Interviewer: The target is an Immunity protein 35 domain-containing protein from Rhizobium: MNTTKKLITLREAREIAISEAKGIIGEFLPKSGIGSILEDEYVENEDCWIFFRNRQTNIPVPNRTIVAHWAFAVSRSGEYLTVPDNYGDAKAIAVQLRRLSAYYKSHDFP

The starting nanobody is: QVQLVESGGGLVQAGGSLRLSCAASGSIEDVIYSGWYRQAPGKQRELVAAIFSDGNIIYADSVKGRFTLSRDNAKNTVYLQMNSLKPEDTAVYYCNVFGFPEYWGQGTQVTVSS

This is the structural model for those sequences.
């Protein structure tokens, strides 16, 4: 049991998500562009943030289409999870955030 | 806490068959896809097959025509039927359920001898 986890800032959470996303989708960044691997837009609640892949990402090609379903969640204590990408769907995001909160409240992070 | 329990791995000669099973210990809500990855020594983990909630299935090119993924929703179980096995299929096979959140099994060894 770890009762003294330090809360992190948005900047720290974004850095974690960027690091994870680079390992997964970094090769699909637009060659001429430079934008961030993540959209500037994110969503959050009291327990976590969810970051989204830059929509300019050139996601492949049949045998890699599952990565197009990925978004990047980080808890307020810095625990990373890959979660379904509901970018642009406010109702689905609200449901997703509630489920993530329930998950974090009921688990030591895996 | 949901756990994924894999079974069915083992040693088999080239040309043989194995059937892997992955059972979830409880319900997982809003599953986007379930399936199998594998990792051979010295290689990165790679997707083998995945079945989406709508029933669409994708396969890695290297296994198309030889492997069949199926799902039994009543048992919360997915199956990977592996036919015409080759030495290059040797790997640890991992069950994966992608949803809220993602789950992984502990892995089951498949060894195909020439």
């Amino acid at each position: 049991m770890n009762t003294t986890k330090k809360l992190i800032t948005l900047r720290e959470a974004r850095e974690i998500a960027i690091s994870e996303a680079k390992g997964i989708i970094g090769e699909f960044l637009p060659k001429s562009g430079i934008g961030s691997i993540l959209e500037d837009e994110y969503v959050e609640n009291e327990d976590c943030w969810i970051f989204f892949r830059n929509r300019q990402t050139n996601i492949p090609v049949p045998n890699r289409t599952i990565v197009a379903h990925w978004a990047f969640a980080v808890s307020r204590s810095g625990e990373y999870l890959t979660v379904p990408d509901n970018y642009g769907d406010a109702k689905a995001i609200a449901v997703q955030l509630r489920r993530l909160s329930a998950y974090y409240k009921s688990h030591d992070f895996p | 806490q949901v756990q994924l329990v894999e079974s069915g791995g083992g040693l088999v000669q080239a040309g043989g068959s194995l059937r892997l099973s992955c059972a979830a210990s409880g319900s997982i809500e809003d599953v986007i896809y379930s399936g199998w990855y594998r990792q051979a020594p010295g290689k990165q983990r790679e997707l083998v097959a995945a079945i989406f909630s709508d029933g669409n299935i994708i396969y890695a090119d290297s296994v198309k025509g030889r492997f069949t993924l199926s799902r039994d929703n009543a048992k919360n179980t997915v199956y990977l039927q592996m036919n015409s096995l080759k030495p290059e299929d040797t790997a640890v096979y991992y069950c994966n359920v992608f949803g809220f959140p993602e789950y992984w099994g502990q892995g089951t060894q498949v060894t195909v001898s020439s």

Designer: Every structure and binding effect we discuss is computed, not measured.

Interviewer: Numbering each chain sequentially, what do the nanobody replacements Asp30→Glu, Ile32→Leu and Tyr33→Ser in CDR1, with Phe100→Tyr in CDR3, do?

Designer: They are predicted to destabilize the complex greatly, leaving no reliable pose. Originally, Asp30 forms a salt bridge with target Arg99, Ile32 rests on target His69 and Pro84, and Phe100 on target Pro84 and Arg99. Tyr33 packs against target Ile66 and hydrogen-bonds to target Trp70, a reach serine probably cannot match.

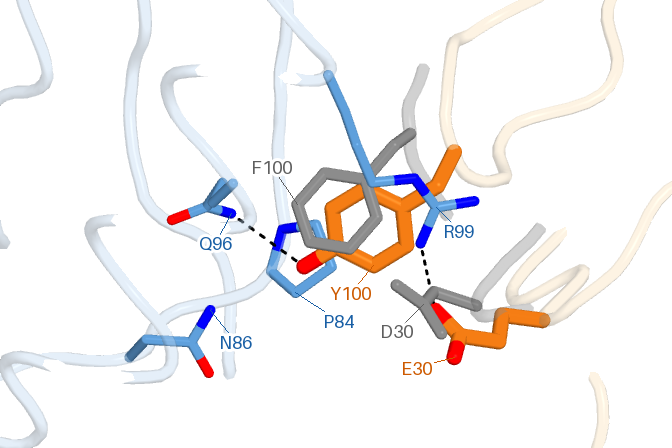
Phe100→Tyr and Asp30→Glu near target Pro84 and Arg99, with old side chains gray, new ones orange and target residues blue. Here and below, any dashes link polar atoms that lie close in one sampled model; the text goes by what most predictions agree on, which may be fewer bonds.

Interviewer: What about Asp30→Ile, Phe52→Tyr, Phe98→Val and Pro101→Met?

Designer: This mutant badly underperforms in silico, with no dependable placement. Isoleucine cannot keep the salt bridge, and valine may underfill the site of CDR3's Phe98, against target His69, Trp70 and strand residues Thr82, Val83 and Pro84.

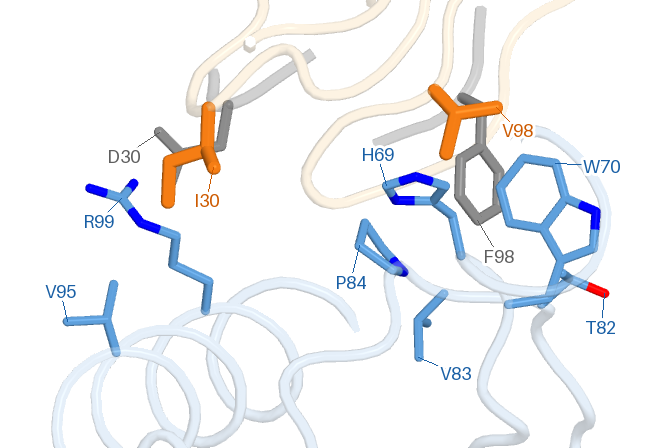
Phe98→Val and Asp30→Ile, with target His69, Trp70, Pro84 and Arg99.

Interviewer: And Glu29→Asp, Ile32→Val, Tyr33→His and Phe100→Tyr?

Designer: Far less likely to bind, by the model, which cannot place it confidently. Glu29 has no steady contact to lose, so I suspect the other three, which shrink or add polarity to side chains that pack against the target.

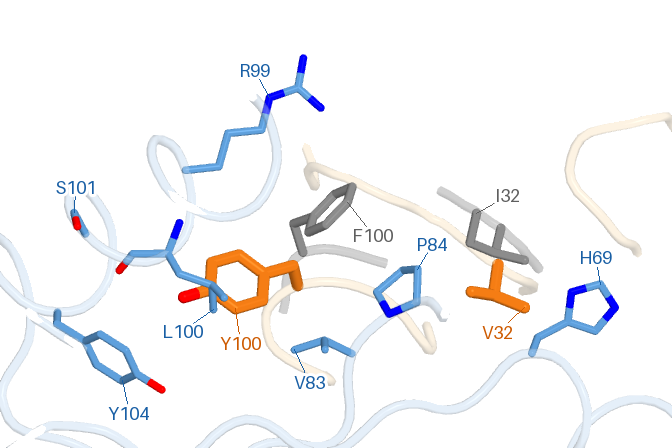
Phe100→Tyr and Ile32→Val laid onto the starting pose, near target His69, Pro84 and Arg99.

Interviewer: How do Ile32→Thr, Phe98→Trp, Phe100→Leu and Glu102→Asp fare?

Designer: They are predicted to be very damaging, and the pose becomes uncertain. Threonine brings a hydroxyl to a hydrophobic contact, and tryptophan may crowd the site of Phe98, but their effects cannot be separated.

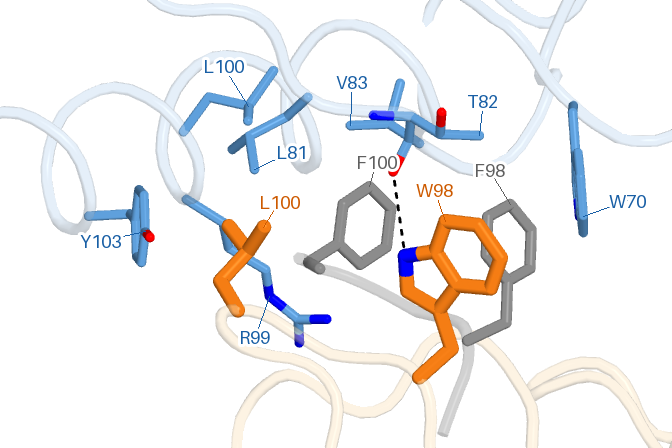
Phe98→Trp and Phe100→Leu, with target Trp70, Val83 and Arg99.

Interviewer: What happens with Glu29→Gln and Pro101→Phe?

Designer: The pair is predicted to stabilize the complex, and becomes the working design. Pro101 has no steady partner, whereas Phe101 packs against target Leu81 and Tyr103. That added hydrophobic contact is the likelier cause, since neither residue at 29 makes lasting contact here. In CDR2, Phe52 and Ile58 also gain target Thr65.

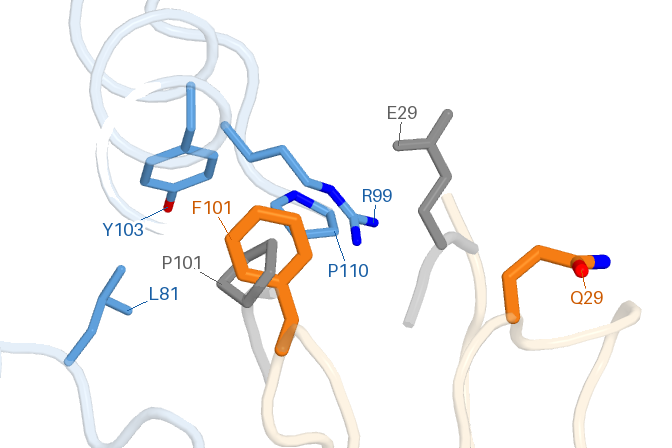
Pro101→Phe and Glu29→Gln, with target Leu81, Arg99 and Tyr103.

Interviewer: From there, Ile32→His, Tyr33→Ser and Phe100→Leu?

Designer: The mutant underperforms severely in silico, without a trustworthy pose. Two CDR1 packing residues turn polar, plausibly loosening the hold on target Ile66, His69 and Trp70. It also gives up the ring lying against target Gln96, Arg99 and Leu100.

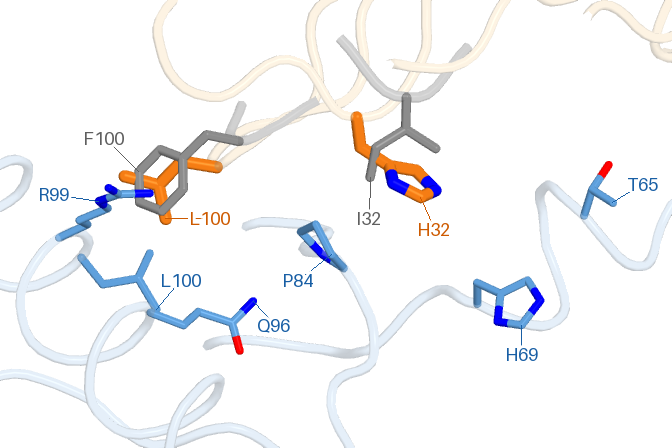
Phe100→Leu and Ile32→His, with target His69, Pro84, Arg99 and Leu100.

Interviewer: Suppose we take Phe52→Gly, Phe98→Tyr and the nanobody's Tyr103→Ala.

Designer: Strong destabilization is predicted, and no clear pose emerges. Glycine removes the side chain covering target Thr65, Ile66 and His69, while the new hydroxyl at 98 may lack a partner. The nanobody's Tyr103 has no steady target contact.

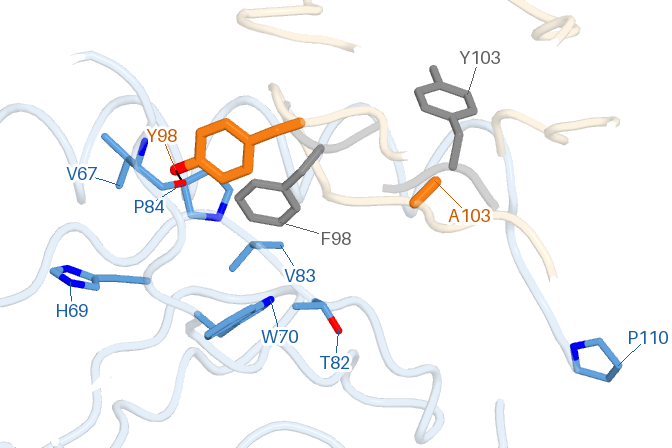
Phe98→Tyr and nanobody Tyr103→Ala, with target His69, Trp70 and Pro84.

Interviewer: What of Phe98→Leu, Gly99→Ala and Phe101→Val, all in CDR3?

Designer: They are predicted to be tolerated, with no real gain, so the working design stays. Leu98 keeps target His69, Val83 and Pro84 but loses Trp70 and Thr82. Ala99, like glycine, only grazes target Pro84, and Val101 makes just glancing contacts. New hydrogen bonds from Glu102 to target Thr82, one between backbones, may compensate.

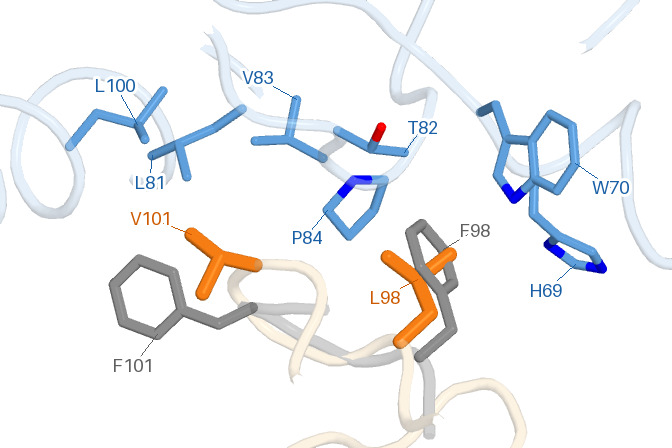
Phe98→Leu and Phe101→Val, with target His69, Leu81, Val83 and Pro84.

Interviewer: And Tyr33→Arg, Ile58→Val, Phe98→Gly and Phe100→Val?

Designer: By the model, binding is much less likely, and no pose is convincing. Glycine presumably leaves a cavity against the target strand, both valines offer less surface, and arginine puts a charge beside target Ile66.

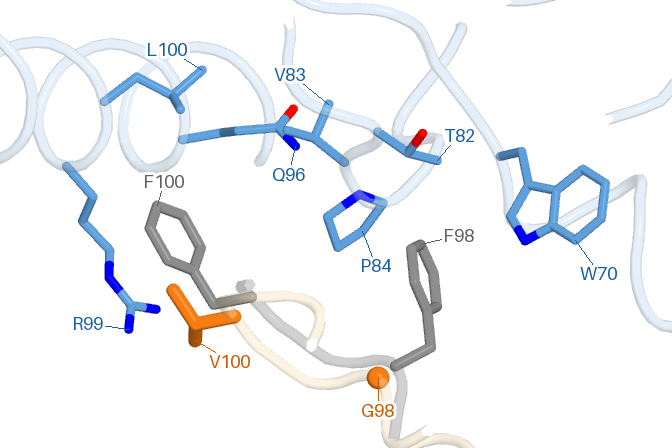
Phe98→Gly and Phe100→Val laid onto the working design's pose, near target Trp70, Pro84 and Arg99.

Interviewer: What do Asp30→Glu, Phe98→Leu, Phe100→Leu and Glu102→Gln give?

Designer: A mutant that outperforms in silico and becomes the working design. Glu30 keeps the salt bridge to target Arg99. Leu98 holds target His69, Val83 and Pro84, and the nanobody's Leu100 holds target Arg99 and Leu100. Where Glu102 only brushes target Thr82, Gln102 packs on it and on target Trp70, the two partners position 98 gives up, and bonds backbone to backbone with Thr82. That may outweigh CDR2 losing target Thr65, though no replacement is isolated.

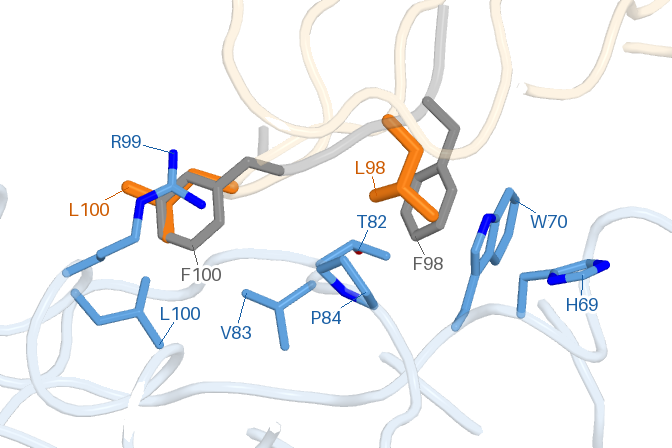
Phe98→Leu and Phe100→Leu, with target His69, Pro84, Arg99 and Leu100.

Interviewer: How about Glu30→Asn and Ala50→Lys?

Designer: Heavy damage is predicted, with the pose unresolved. Neutral asparagine cannot form the salt bridge to target Arg99, and lysine puts a long, charged chain where CDR2's Ala50 just reaches target Ile66. Either could be responsible.

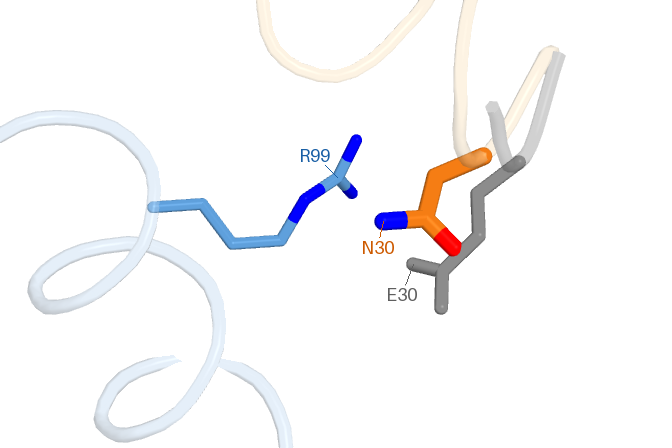
Glu30→Asn laid onto the working design's pose, beside target Arg99.

Interviewer: Tyr33→Ser, Phe52→Met, Ile58→Pro and Leu98→Asn?

Designer: These sharply underperform in silico, and the model finds no firm pose. Serine abandons the tyrosine's contacts, and polar asparagine seems ill suited to target Val83 and Pro84. Proline may also distort the backbone where Ile58 now meets target Arg64.

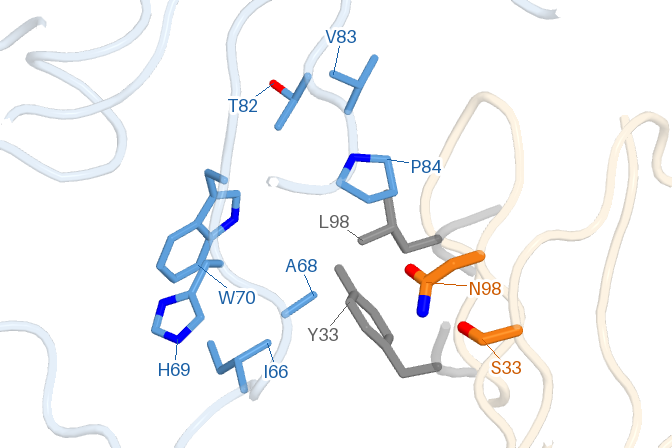
Leu98→Asn and Tyr33→Ser, with target Ile66, His69, Trp70 and Pro84.

Interviewer: What follows from Asn56→Leu, Leu98→Ile and Phe101→Val?

Designer: The complex is predicted to be far less stable, with no credible pose. CDR2's Asn56 hardly contacts target Asn63, and Val101 appeared in a tolerated mutant. Isoleucine's branch near the backbone may fit poorly at 98, though that is only an inference.

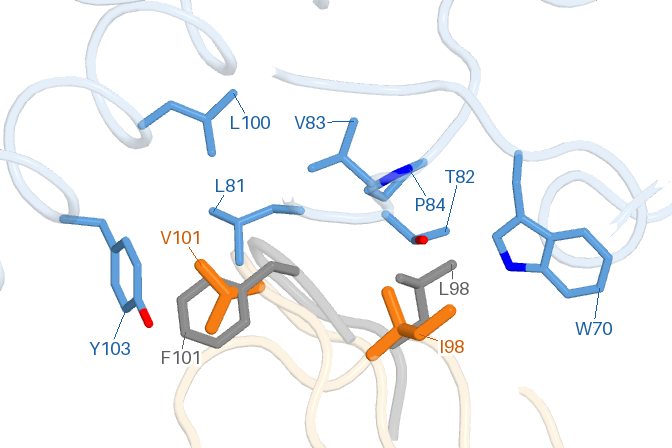
Leu98→Ile and Phe101→Val, with target Leu81, Val83, Pro84 and Tyr103.

Interviewer: And Ile58→Leu, Leu98→Ile, Leu100→Phe and Phe101→Tyr on the nanobody?

Designer: Much less likely to bind, by the model, and its placement is doubtful. Earlier working designs carry Phe100, making it a weak suspect. The recurrence of Ile98 suggests that shape matters against target His69, Val83 and Pro84, as well as hydrophobicity.

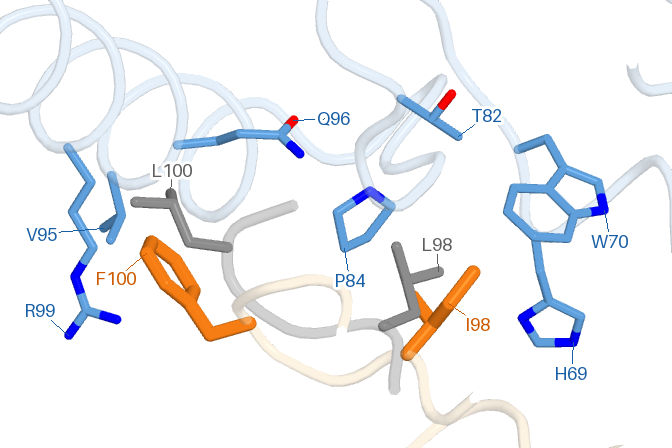
Nanobody Leu100→Phe and Leu98→Ile, with target His69, Pro84 and Arg99.

Interviewer: What about its Tyr33→Ser, Ile58→Phe, Leu98→Gly and Leu100→Gly?

Designer: The set is predicted to be highly damaging, and yields no reliable pose. The glycines strip away packing against the target's strand and its Arg99 helix, and probably loosen CDR3. The tyrosine that meets target Trp70 goes too.

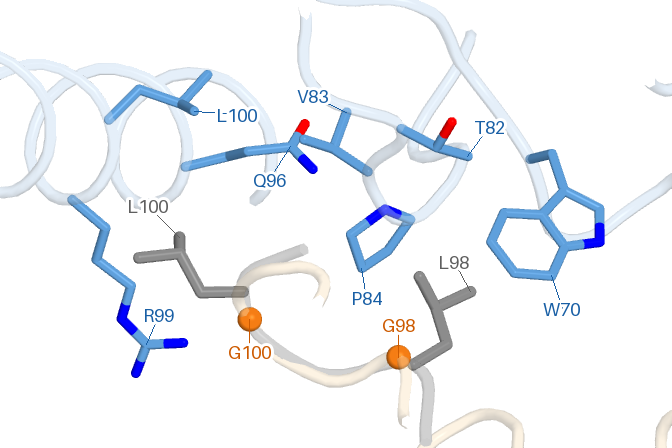
Nanobody Leu100→Gly and Leu98→Gly, with target Val83, Pro84, Arg99 and Leu100.

Interviewer: How do Tyr33→Ser, Ala50→Tyr, Leu98→Lys and Phe101→Val compare?

Designer: They fall far behind in silico, without a settled pose. Lysine would put charge against hydrophobic target Val83 and Pro84. Tyrosine at 50 may crowd target Ile66, while the rings at 33 and 101 are both lost.

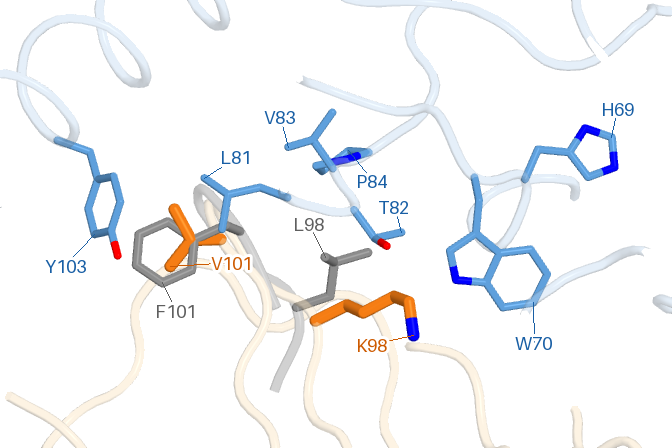
Leu98→Lys and Phe101→Val, with target His69, Leu81, Pro84 and Tyr103.

Interviewer: And the nanobody's Gln29→Glu, Phe52→Met and Leu100→Phe?

Designer: Together they are predicted to be advantageous, and give the new working design. Gln29 only skims target Arg99, but Glu29 joins Glu30 in salt-bridging it, a contact it lacks in the starting design. Flexible Met52 trades target His69 for Thr65 and Ile66, and Ile58 gains target Pro62 and Thr65. Phe100 keeps leucine's partners, and Gln102 adds a hydrogen bond to target Thr82. The credit cannot be divided.

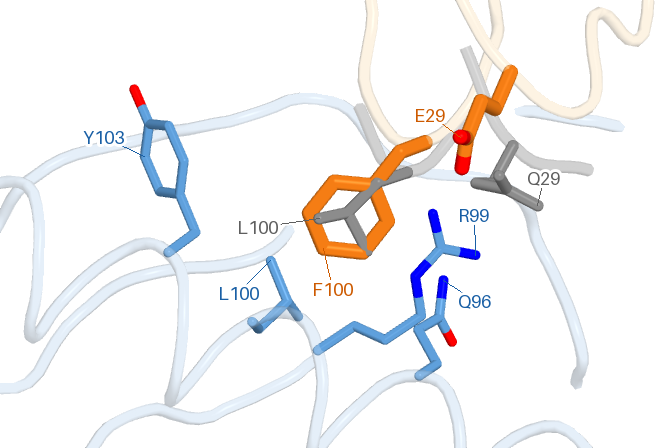
Nanobody Leu100→Phe and Gln29→Glu, with target Gln96, Arg99 and Leu100.

Interviewer: What do Leu98→Phe, Phe100→Val and Phe101→Tyr do?

Designer: They are predicted to destabilize the complex substantially. Phe98 regains target Trp70 and Thr82, and Tyr101 keeps target Leu81 and Tyr103. Val100, however, loses target Leu100 and only brushes Arg99, Val83 and Pro84, so it may be too short to cover that helix.

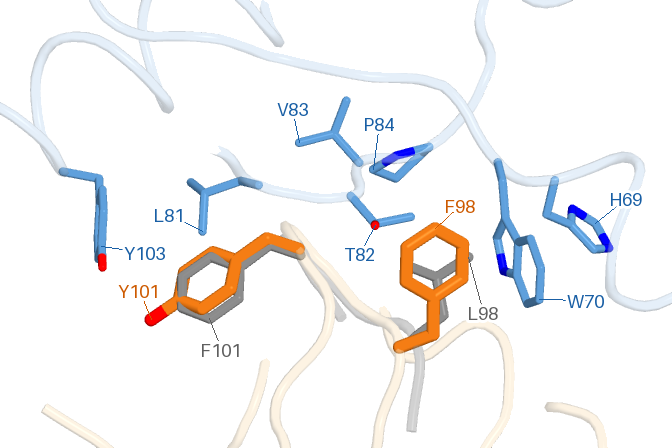
Leu98→Phe and Phe101→Tyr, with target Trp70, Leu81, Thr82 and Tyr103.

Interviewer: And Met52→Tyr with Leu98→Phe?

Designer: That mutant underperforms by a wide margin in silico. Phe98 again adds contacts, but Tyr52 shifts from target Thr65 and Ile66 to His69. Ala50 loses target Ile66, and Ile58 loses target Pro62 and Thr65. CDR2's weakened packing is a plausible cause, although Phe98 may also suit this background poorly.

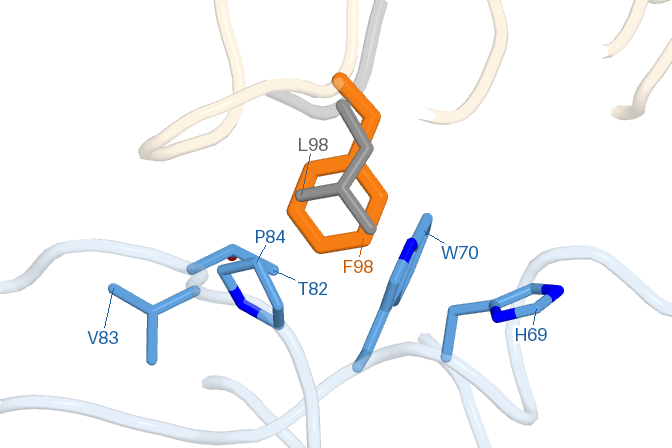
Leu98→Phe, with target His69, Trp70, Thr82, Val83 and Pro84.

Interviewer: Which design comes out best overall?

Designer: The working design carrying Asp30→Glu, Phe52→Met, Phe98→Leu, Pro101→Phe and Glu102→Gln relative to the start. It far outperforms the starting nanobody in silico, with a confidently predicted interface.

Its sequence is: QVQLVESGGGLVQAGGSLRLSCAASGSIEEVIYSGWYRQAPGKQRELVAAIMSDGNIIYADSVKGRFTLSRDNAKNTVYLQMNSLKPEDTAVYYCNVLGFFQYWGQGTQVTVSS

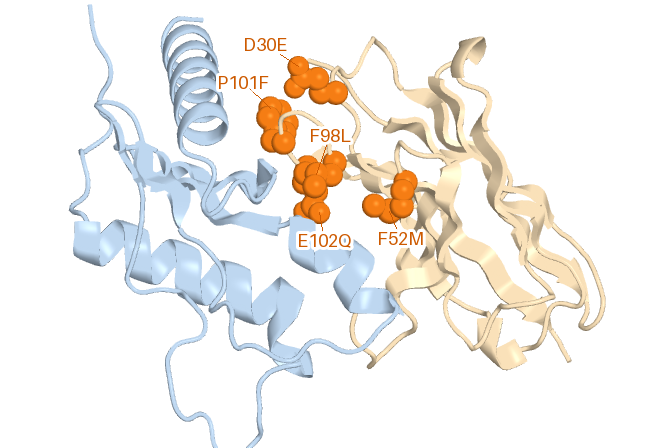
The whole complex, target pale blue and nanobody pale orange, with side chains that differ from the start as orange spheres.

Interviewer: What does this target want from a binder?

Designer: The predictions favor broad hydrophobic packing with a few polar anchors. In CDR3, that means leucine at 98 against target His69, Val83 and Pro84, phenylalanine or leucine at 100 against target Arg99 and Leu100, and phenylalanine at 101 against target Leu81 and Tyr103. Gln102 hydrogen-bonds to target Thr82.

In CDR1, they favor acidic side chains at 29 and 30 for target Arg99, Ile32 against target His69 and Pro84, and Tyr33 for target Ile66 and Trp70. In CDR2, small Ala50, flexible Met52 and Ile58 cover the target helix bearing Pro62, Thr65 and Ile66.

They disfavor replacing Ile32 or Tyr33, removing the acid at 30, enlarging Ala50, putting tyrosine at 52, shrinking 100 to valine or glycine, and placing tiny, polar or beta-branched residues at 98. All these replacements come in combinations, so each warning remains an inference.